A tryptophan on a helix of KaiC marked one end of the site studied here, a mixed surface of nonpolar and acidic residues bordered by a loop and a short strand. The target was KaiC from Halobacteriales, possibly a single domain of it, and the binder was a helical minibinder of 82 residues. All structures were computed rather than measured, so every effect on binding is a prediction.

Target sequence: MGFDGIEFRGDESVPGFSNLLAELKTGGCNLLVTGQVSERVSARATRTLLGDPAADRKRIVALTDSTTRHVEPCLPTGVRLDSSDVWVIDQRNGERSTPTSASVSDVELPTRQDGQNELWNLAEEIVLAIGFFDTTTDGLEPAGLRLSVDSLSFLAEQHSRTEFECFLRMLTAIIRGVRAMGHYHLPIADDDPLVTELSPLFDARIELRQRDGLVPEQRWHVPTYERSTNWVRL

Starting binder: MSDRELFRRILRNEEDRRILREIIRMIIEAFLAGNGEAFRALYKFLKRFIRVILDGDRNDDSEREIDEIYEEFLAFRAARSS

Backbone model:
């Protein structure tokens, strides 16, 4: 069994890491993705984490501060934006590549009227999408649902830290409950205090980098093992 | 018709949208209150409701099932406020 959507070519760093990755896919997981990298590098990470296009996956892509043109690069090769297996939640003011006969508001859950809060509107639509896929599959398989949130930076700026962390606790718990795999972009330096503050909410942290003239790389930080992998190609 | 197209039809039905929003709001509230039993029960209501809507045809049997699910949901909601 390979790590569908999560791959290390050659075990370069941590004994037992392959077993850990298998357990993350079996029990579900939440992954924080850090690093001050371009949107293209972040999109490549998302393509990997959204899983093998040949496998039967359900994919939720939540966009908070990206442009519409970055949705297609985030999807694995061969996965169409207009597929019934893809659910895009777009809180940006941008265009989608999926043809639409109605405004974006016609496909979104109505905004809550009392205690209006865009963070919780996002939470409501994510919960709806999870429920939809859980229902249409008659029960999600382990790692069968993939969630991408791009990015936490905007959400953290727009809301109190208490409310934001409460949102994350809820969402990460739901993802674990349906044994899905969620990844959450925070494209800031990995040593930023915010990364340290949020890291306990996640099962692992994936640090991204791209050095000049080189391919993008990733490094995993796994609290359970108190270790990091070597830098490997993304 | 794909499940996604069927779901878009659900979103155009104002009463179904209202019920879905109400259930989901309570799911979030149950989680915030630390009430795992309520959370799981409400999520089950969500899935049951989605299933009936996705059966496609709105006939007397499906409307009766929606009404039954909604009545169970209302009873659940009333019990939480006591």
């Amino acid at each position: 069994m390979g790590f569908d959507g999560i791959e290390f070519r050659g075990d370069e760093s941590v004994p037992g890491f392959s077993n850990l990755l298998a357990e993350l896919k079996t029990g579900g997981c939440n992954l924080l993705v850090t690093g001050q990298v371009s949107e293209r590098v972040s999109a490549r990470a998302t393509r990997t984490l959204l899983g093998d296009p040949a496998a039967d996956r359900k994919r939720i892509v939540a966009l908070t501060d990206s442009t519409t043109r970055h949705v297609e690069p985030c999807l694995p090769t061969g996965v169409r934006l207009d597929s019934s297996d893809v659910w895009v939640i777009d809180q940006r003011n941008g265009e989608r590549s999926t043809p639409t006969s109605a405004s974006v508001s016609d496909v979104e859950l109505p905004t809550r009227q009392d205690g209006q809060n865009e963070l919780w509107n996002l939470a409501e639509e994510i919960v709806l999408a999870i429920g939809f896929f859980d229902t249409t599959t008659d029960g999600l398989e382990p790692a069968g649902l993939r969630l991408s949130v791009d990015s936490l930076s905007f959400l953290a700026e727009q809301h109190s830290r208490t409310e934001f962390e409460c949102f994350l606790r809820m969402l990460t718990a739901i993802i674990r409950g349906v044994r899905a795999m969620g990844h959450y972009h925070l494209p800031i330096a990995d040593d930023d205090p915010l990364v340290t503050e949020l890291s306990p909410l996640f099962d692992a942290r994936i640090e991204l980098r791209q050095r000049d003239g080189l391919v993008p790389e990733q490094r995993w930080h796994v609290p359970t093992y108190e270790r990091s992998t070597n830098w490997v190609r993304l | 018709m794909s499940d996604r197209e069927l779901f878009r039809r659900i979103l155009r039905n104002e009463e179904d949208r209202r019920i879905l929003r109400e259930i989901i709001r309570m799911i979030i509230e149950a989680f915030l209150a630390g009430n795992g039993e309520a959370f799981r029960a409400l999520y089950k209501f969500l899935k049951r409701f989605i299933r009936v809507i996705l059966d496609g045809d709105r006939n007397d049997d499906s409307e009766r099932e929606i009404d039954e699910i909604y009545e169970e949901f209302l009873a659940f909601r009333a019990a939480r406020s006591s």

In the starting model, binder helix 2 ran from the target's P110 past V127 and L128 to that tryptophan, W120, and the neighboring M170. Helix 3 lay along target residues G131 to T135, and helix 1 reached W87 and V107. A script chose the edits, and each design was built on and compared with the current lead, initially the starting binder.

## Design 1: F31A

F31A, in binder helix 2, was predicted to be strongly beneficial. The phenylalanine had rested against the target's R169, M170 and A173, and the alanine kept only A173. Its neighbors made new contacts, however: binder I28 reached target V127, F39 reached G177, and L32 traded W120 for M170. The ring may have been too bulky for this spot, holding the surrounding side chains away from the target. This design became the current lead.

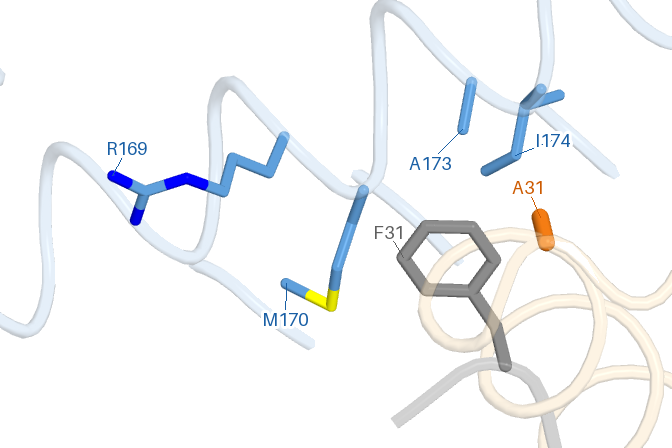
F31A beside target R169, M170, A173 and I174, with the old side chain in gray, the new one in orange and target residues in blue. Dashes in these pictures mark polar contacts in a single prediction; the text goes by what most predictions agree on, which may be fewer bonds.

## Design 2: L54I

L54I, in helix 3, left predicted affinity about where it was. Leucine and isoleucine both leaned on the target's F132, which suggested that this ring accepted either shape of aliphatic partner. The current lead kept L54.

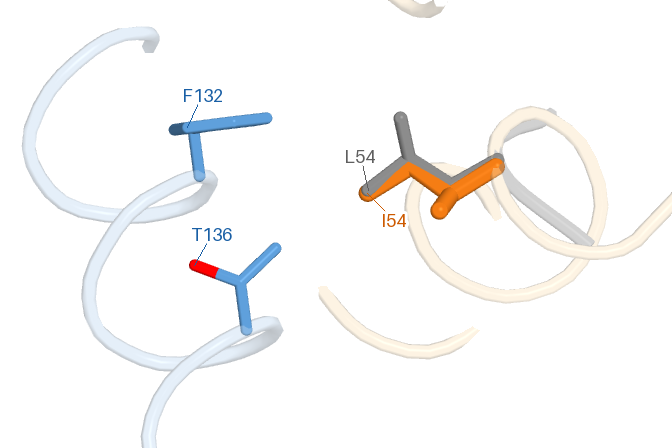
L54I with target F132 and T136.

## Design 3: F7L/R17Q/R21L/I28M

With F7L/R17Q/R21L/I28M, predicted affinity rose. In helix 1, L7 kept the phenylalanine's contacts with target W87 and F132 and exchanged L128 for V107, while binder R8 came against target D106. In helix 2, R17 had only grazed target L109, whereas Q17 rested on P110. M28 retained the isoleucine's contacts with target W120, A123, E124 and M170 but gave up V127.

Binder R21 had hydrogen-bonded to the backbone of target T111, but it also sat near the positive R112. L21 lost the bond, removed the like-charge pairing and settled against target P110 and E124. Relief of repulsion was a plausible contribution, although no edit was tested alone. All four were carried into the current lead.

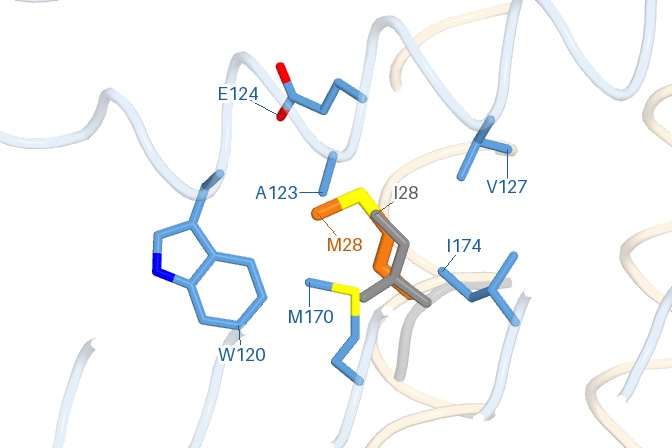
I28M among target W120, A123, E124, V127, M170 and I174.

## Design 4: E71R

The charge reversal E71R was predicted to be neutral. Neither side chain at this helix 4 position stayed in touch with the target, so the charge probably had little to act on. The edit was not kept.

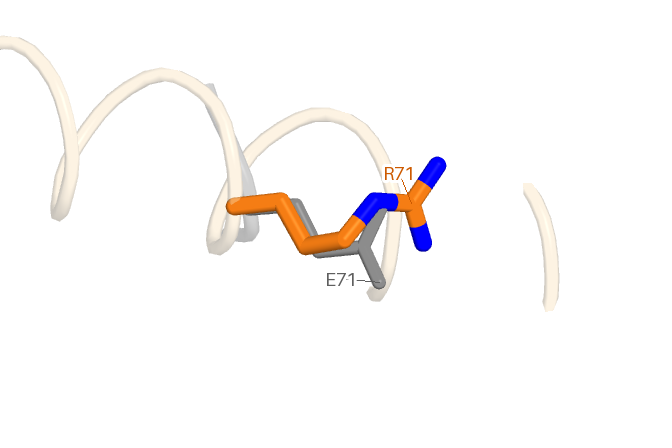
E71R, with no target residue close enough to be drawn.

## Design 5: D3M/R4Y/R8N/I50N

D3M/R4Y/R8N/I50N ranked far lower than the current lead. Binder D3 had touched target F132 and T136, and R8 had lain against D106 and V107. Binder R4 had contacted target W87, hydrogen-bonded to the V86 backbone and formed a salt bridge with D106. None of their replacements held a lasting contact.

The binder also shifted on the target. Its I50 had covered target G131, F132 and T135, but N50 ended up against W120, hydrogen-bonded to N121. Binder L7 lost F132, L21 lost E124 and L32 lost R169. Stripping helix 1 of its contacts and putting a polar amide on a nonpolar patch could each have contributed. The current lead stood.

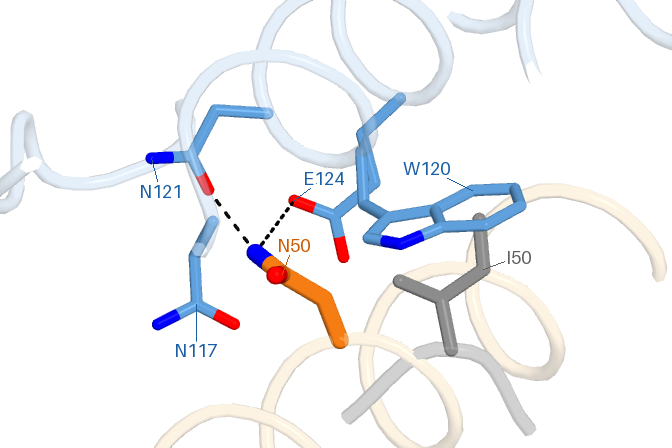
I50N near target N117, W120, N121 and E124, with the old binder laid onto the new pose.

## Design 6: E63L

E63L made no appreciable difference to the ranking. Glutamate and leucine at this helix 4 position both stayed clear of the target, so the added nonpolar surface had no partner there. The current lead was unchanged.

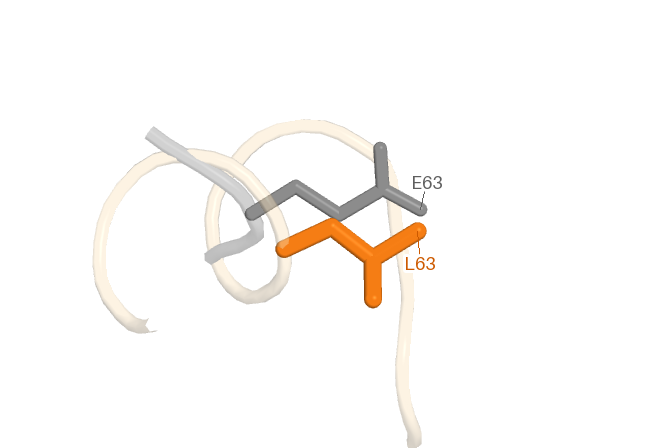
E63L, which had no target residue near enough to show.

## Design 7: L11I

By the model, L11I left the binder about as likely to bind. In helix 1, L11 had brushed target V107 and L128, and I11 sat more firmly against V107. That small change at the edge of the interface apparently counted for little, and L11 stayed.

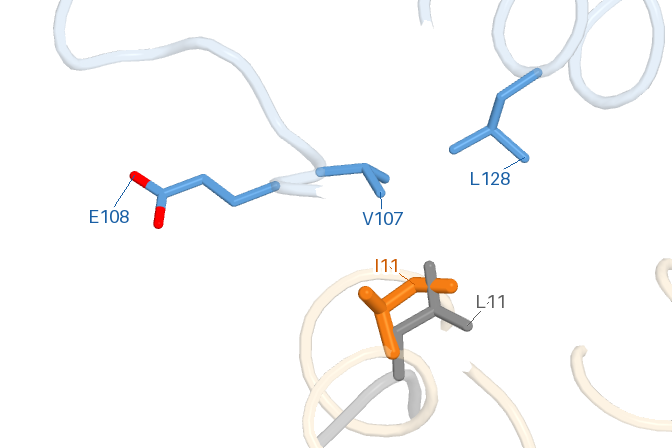
L11I with target V107, E108 and L128.

## Design 8: L20K/F39A/K47D/I50V

Predicted affinity fell sharply with L20K/F39A/K47D/I50V. The model could not place this binder reliably, so only the old contacts offered clues. Binder L20 had touched target L128, F39 had covered I174, G177 and V178, K47 had formed a salt bridge with D134, and I50 had lain over G131, F132 and T135.

The edits put a charge beside a leucine, shrank two nonpolar side chains and set an acid opposite an acid. Any of these could have hurt, and their shares could not be separated. None was carried forward.

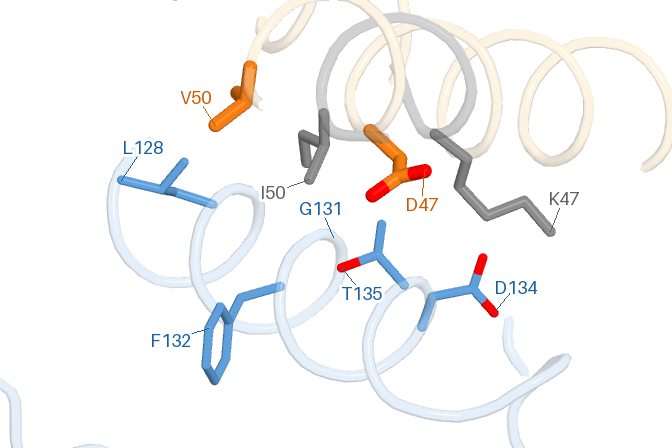
K47D and I50V with target L128, G131, F132, D134 and T135.

## Design 9: R8E

R8E, in helix 1, ranked level with the current lead. The arginine's contacts with target D106 and V107 disappeared, and the glutamate found no replacement. Binder R4 lost its hydrogen bond to target V86 and I50 lost F132, while L6 gained F132 and R25 gained E124. These changes may have balanced out, and a positive charge at position 8 did not appear necessary. The edit was dropped.

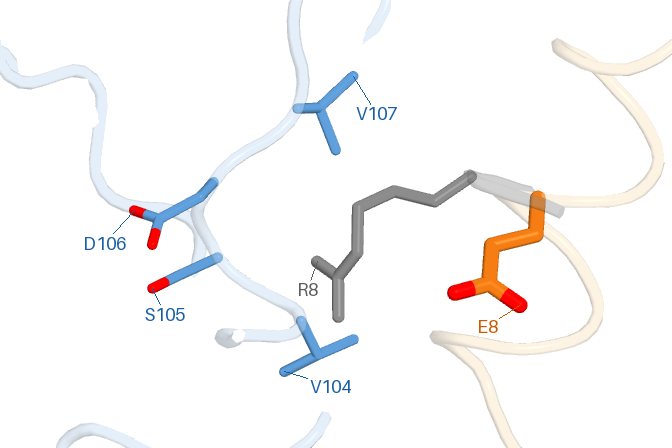
R8E alongside target V104, S105, D106 and V107.

## Design 10: Y43A

Y43A was predicted to be severely deleterious. In helix 3, the tyrosine had spanned target I130, G131, D134 and V178 and hydrogen-bonded to D134. With alanine, no reliable binding arrangement emerged. Tyrosine seemed well matched to this spot, with a ring for the nonpolar surface and a hydroxyl for the adjacent acid, though the edit did not show which mattered more. The current lead kept Y43.

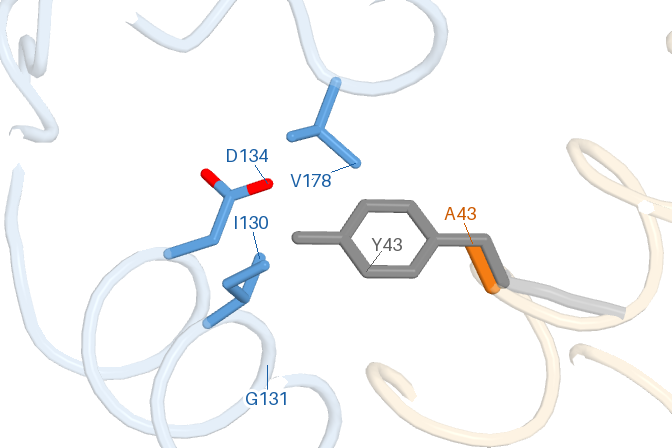
Y43A with target I130, G131, D134 and V178, the variant laid onto the earlier design's pose.

## Design 11: R8L/Q17R/L54I/F76A

R8L/Q17R/L54I/F76A was less likely to bind, by the model. Binder L8 kept target V107 but lost D106, R17 touched P110 as Q17 had, and I54 stayed on F132. Binder R4 lost its hydrogen bond to target V86, but that had also happened in design 9 without a penalty.

The contacts therefore explained little. F76 in helix 4 had no lasting target contact, so removing its ring might have disturbed the binder's own fold, but this was not tested separately. The edits were set aside.

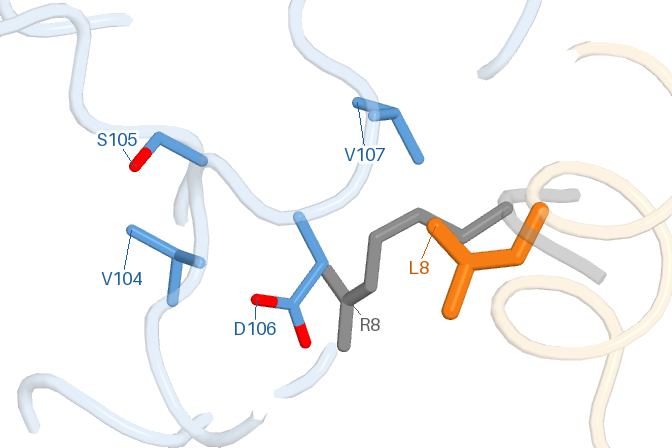
R8L next to target V104, S105, D106 and V107.

## Design 12: R8L/I10Q/Q17R/E63L

R8L/I10Q/Q17R/E63L ranked higher than the current lead. Binder position 8 moved from target D106 and V107 to A102, S103 and V104, a stretch of loop offering small and nonpolar partners for leucine. Where Q17 had touched only P110, R17 also lay along target L109 and hydrogen-bonded to the E108 backbone. Binder R25 gained target E124, and L32 lost R169. Positions 10 and 63 remained off the interface.

Closer engagement of the loop may have helped. Yet design 11 shared R8L/Q17R without making these contacts, so the pair's effect seemed to depend on the accompanying edits. All four entered the current lead.

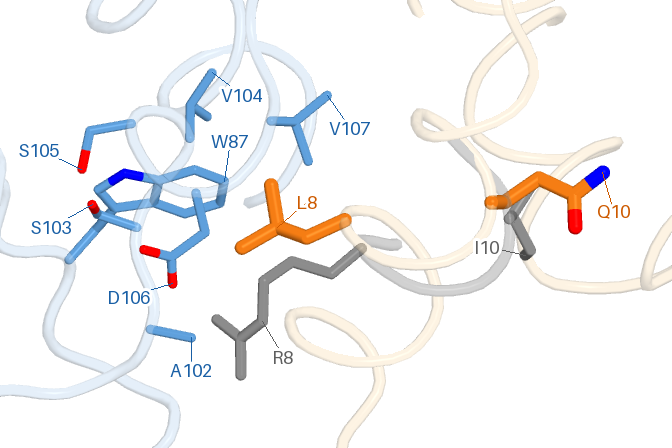
R8L and I10Q with target W87 and the loop residues A102, S103, V104, S105, D106 and V107.

## Design 13: L32I

The predicted effect of L32I, in helix 2, was neutral. Isoleucine kept the leucine's contacts with target C166 and M170 and added W120, while binder R4 lost its hydrogen bond to target V86. Either aliphatic shape seemed to serve here, and L32 was retained.

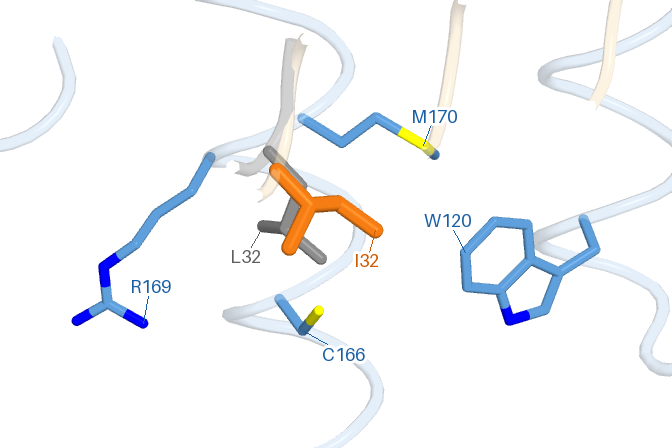
L32I among target W120, C166, R169 and M170.

## Design 14: L54P

L54P lowered predicted affinity. Proline gave up the contact with target F132, and binder R51 lost its hydrogen bond to the T135 backbone. Since isoleucine had been tolerated here, the likely causes were proline's shorter reach and its tendency to distort a helix. The current lead kept its leucine.

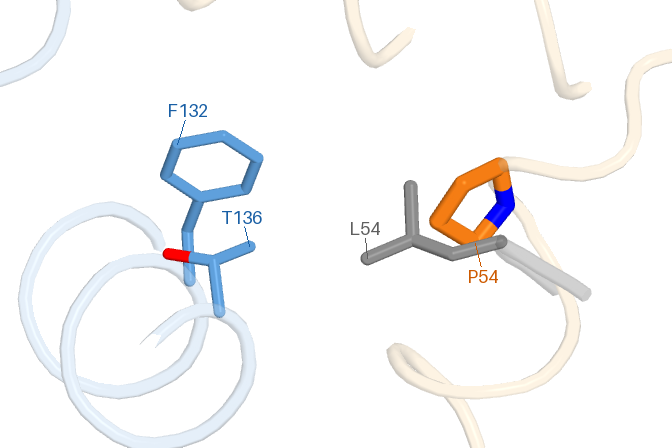
L54P with target F132 and T136.

## Design 15: L20A/M26D/A38Y/E71R

L20A/M26D/A38Y/E71R ranked about the same as the current lead. Binder positions 26, 38 and 71 had no persistent target contact before or after. A20 lost the leucine's contact with target L128, but binder L11 picked up L128 and L46 reached V127, perhaps compensating. The edits were not adopted.

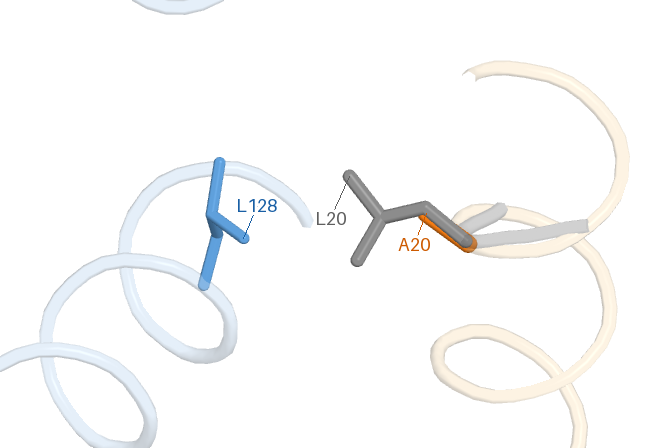
L20A beside target L128.

## What the target favored

Design 12 was the best overall. It ranked far higher than the starting binder, and its interface was modeled with confidence. Its net edits were F7L/R8L/I10Q/R21L/I28M/F31A/E63L, with position 17 back at arginine.

Final binder: MSDRELLLRQLRNEEDRRILLEIIRMIMEAALAGNGEAFRALYKFLKRFIRVILDGDRNDDSLREIDEIYEEFLAFRAARSS

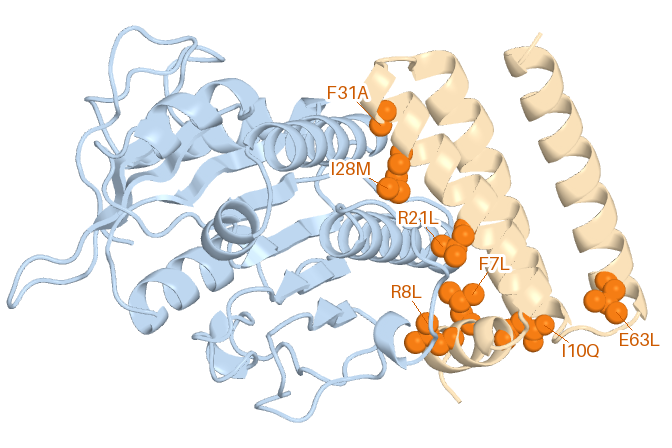
The whole final complex, with the target in pale blue, the binder in pale orange and side chains that differ from the start as orange spheres.

The clearest evidence came from single edits. The predictions favored a small side chain at binder position 31, near target A173 and I174, and a tyrosine at 43, across I130, D134 and V178. Leucine or isoleucine served at 54, against target F132, and at 32, against C166 and M170.

The remaining preferences rested on modeled contacts and combined edits. Nonpolar binder residues carried the center: I24 and I27 on target V127, M28 between W120 and M170, F39 on I174 and V178, and L7 and I50 on F132. Binder L8, R17 and L21 engaged the target's loop, while K47 and R25 paired with its acidic D134 and E124.

The predictions argued against a bulky ring at binder position 31, alanine at 43 and proline at 54. Less certainly, they disfavored a positive charge at 21 near target R112, an acid at 47 opposite D134, a polar residue at 50, and replacing the helix 1 contact residues together.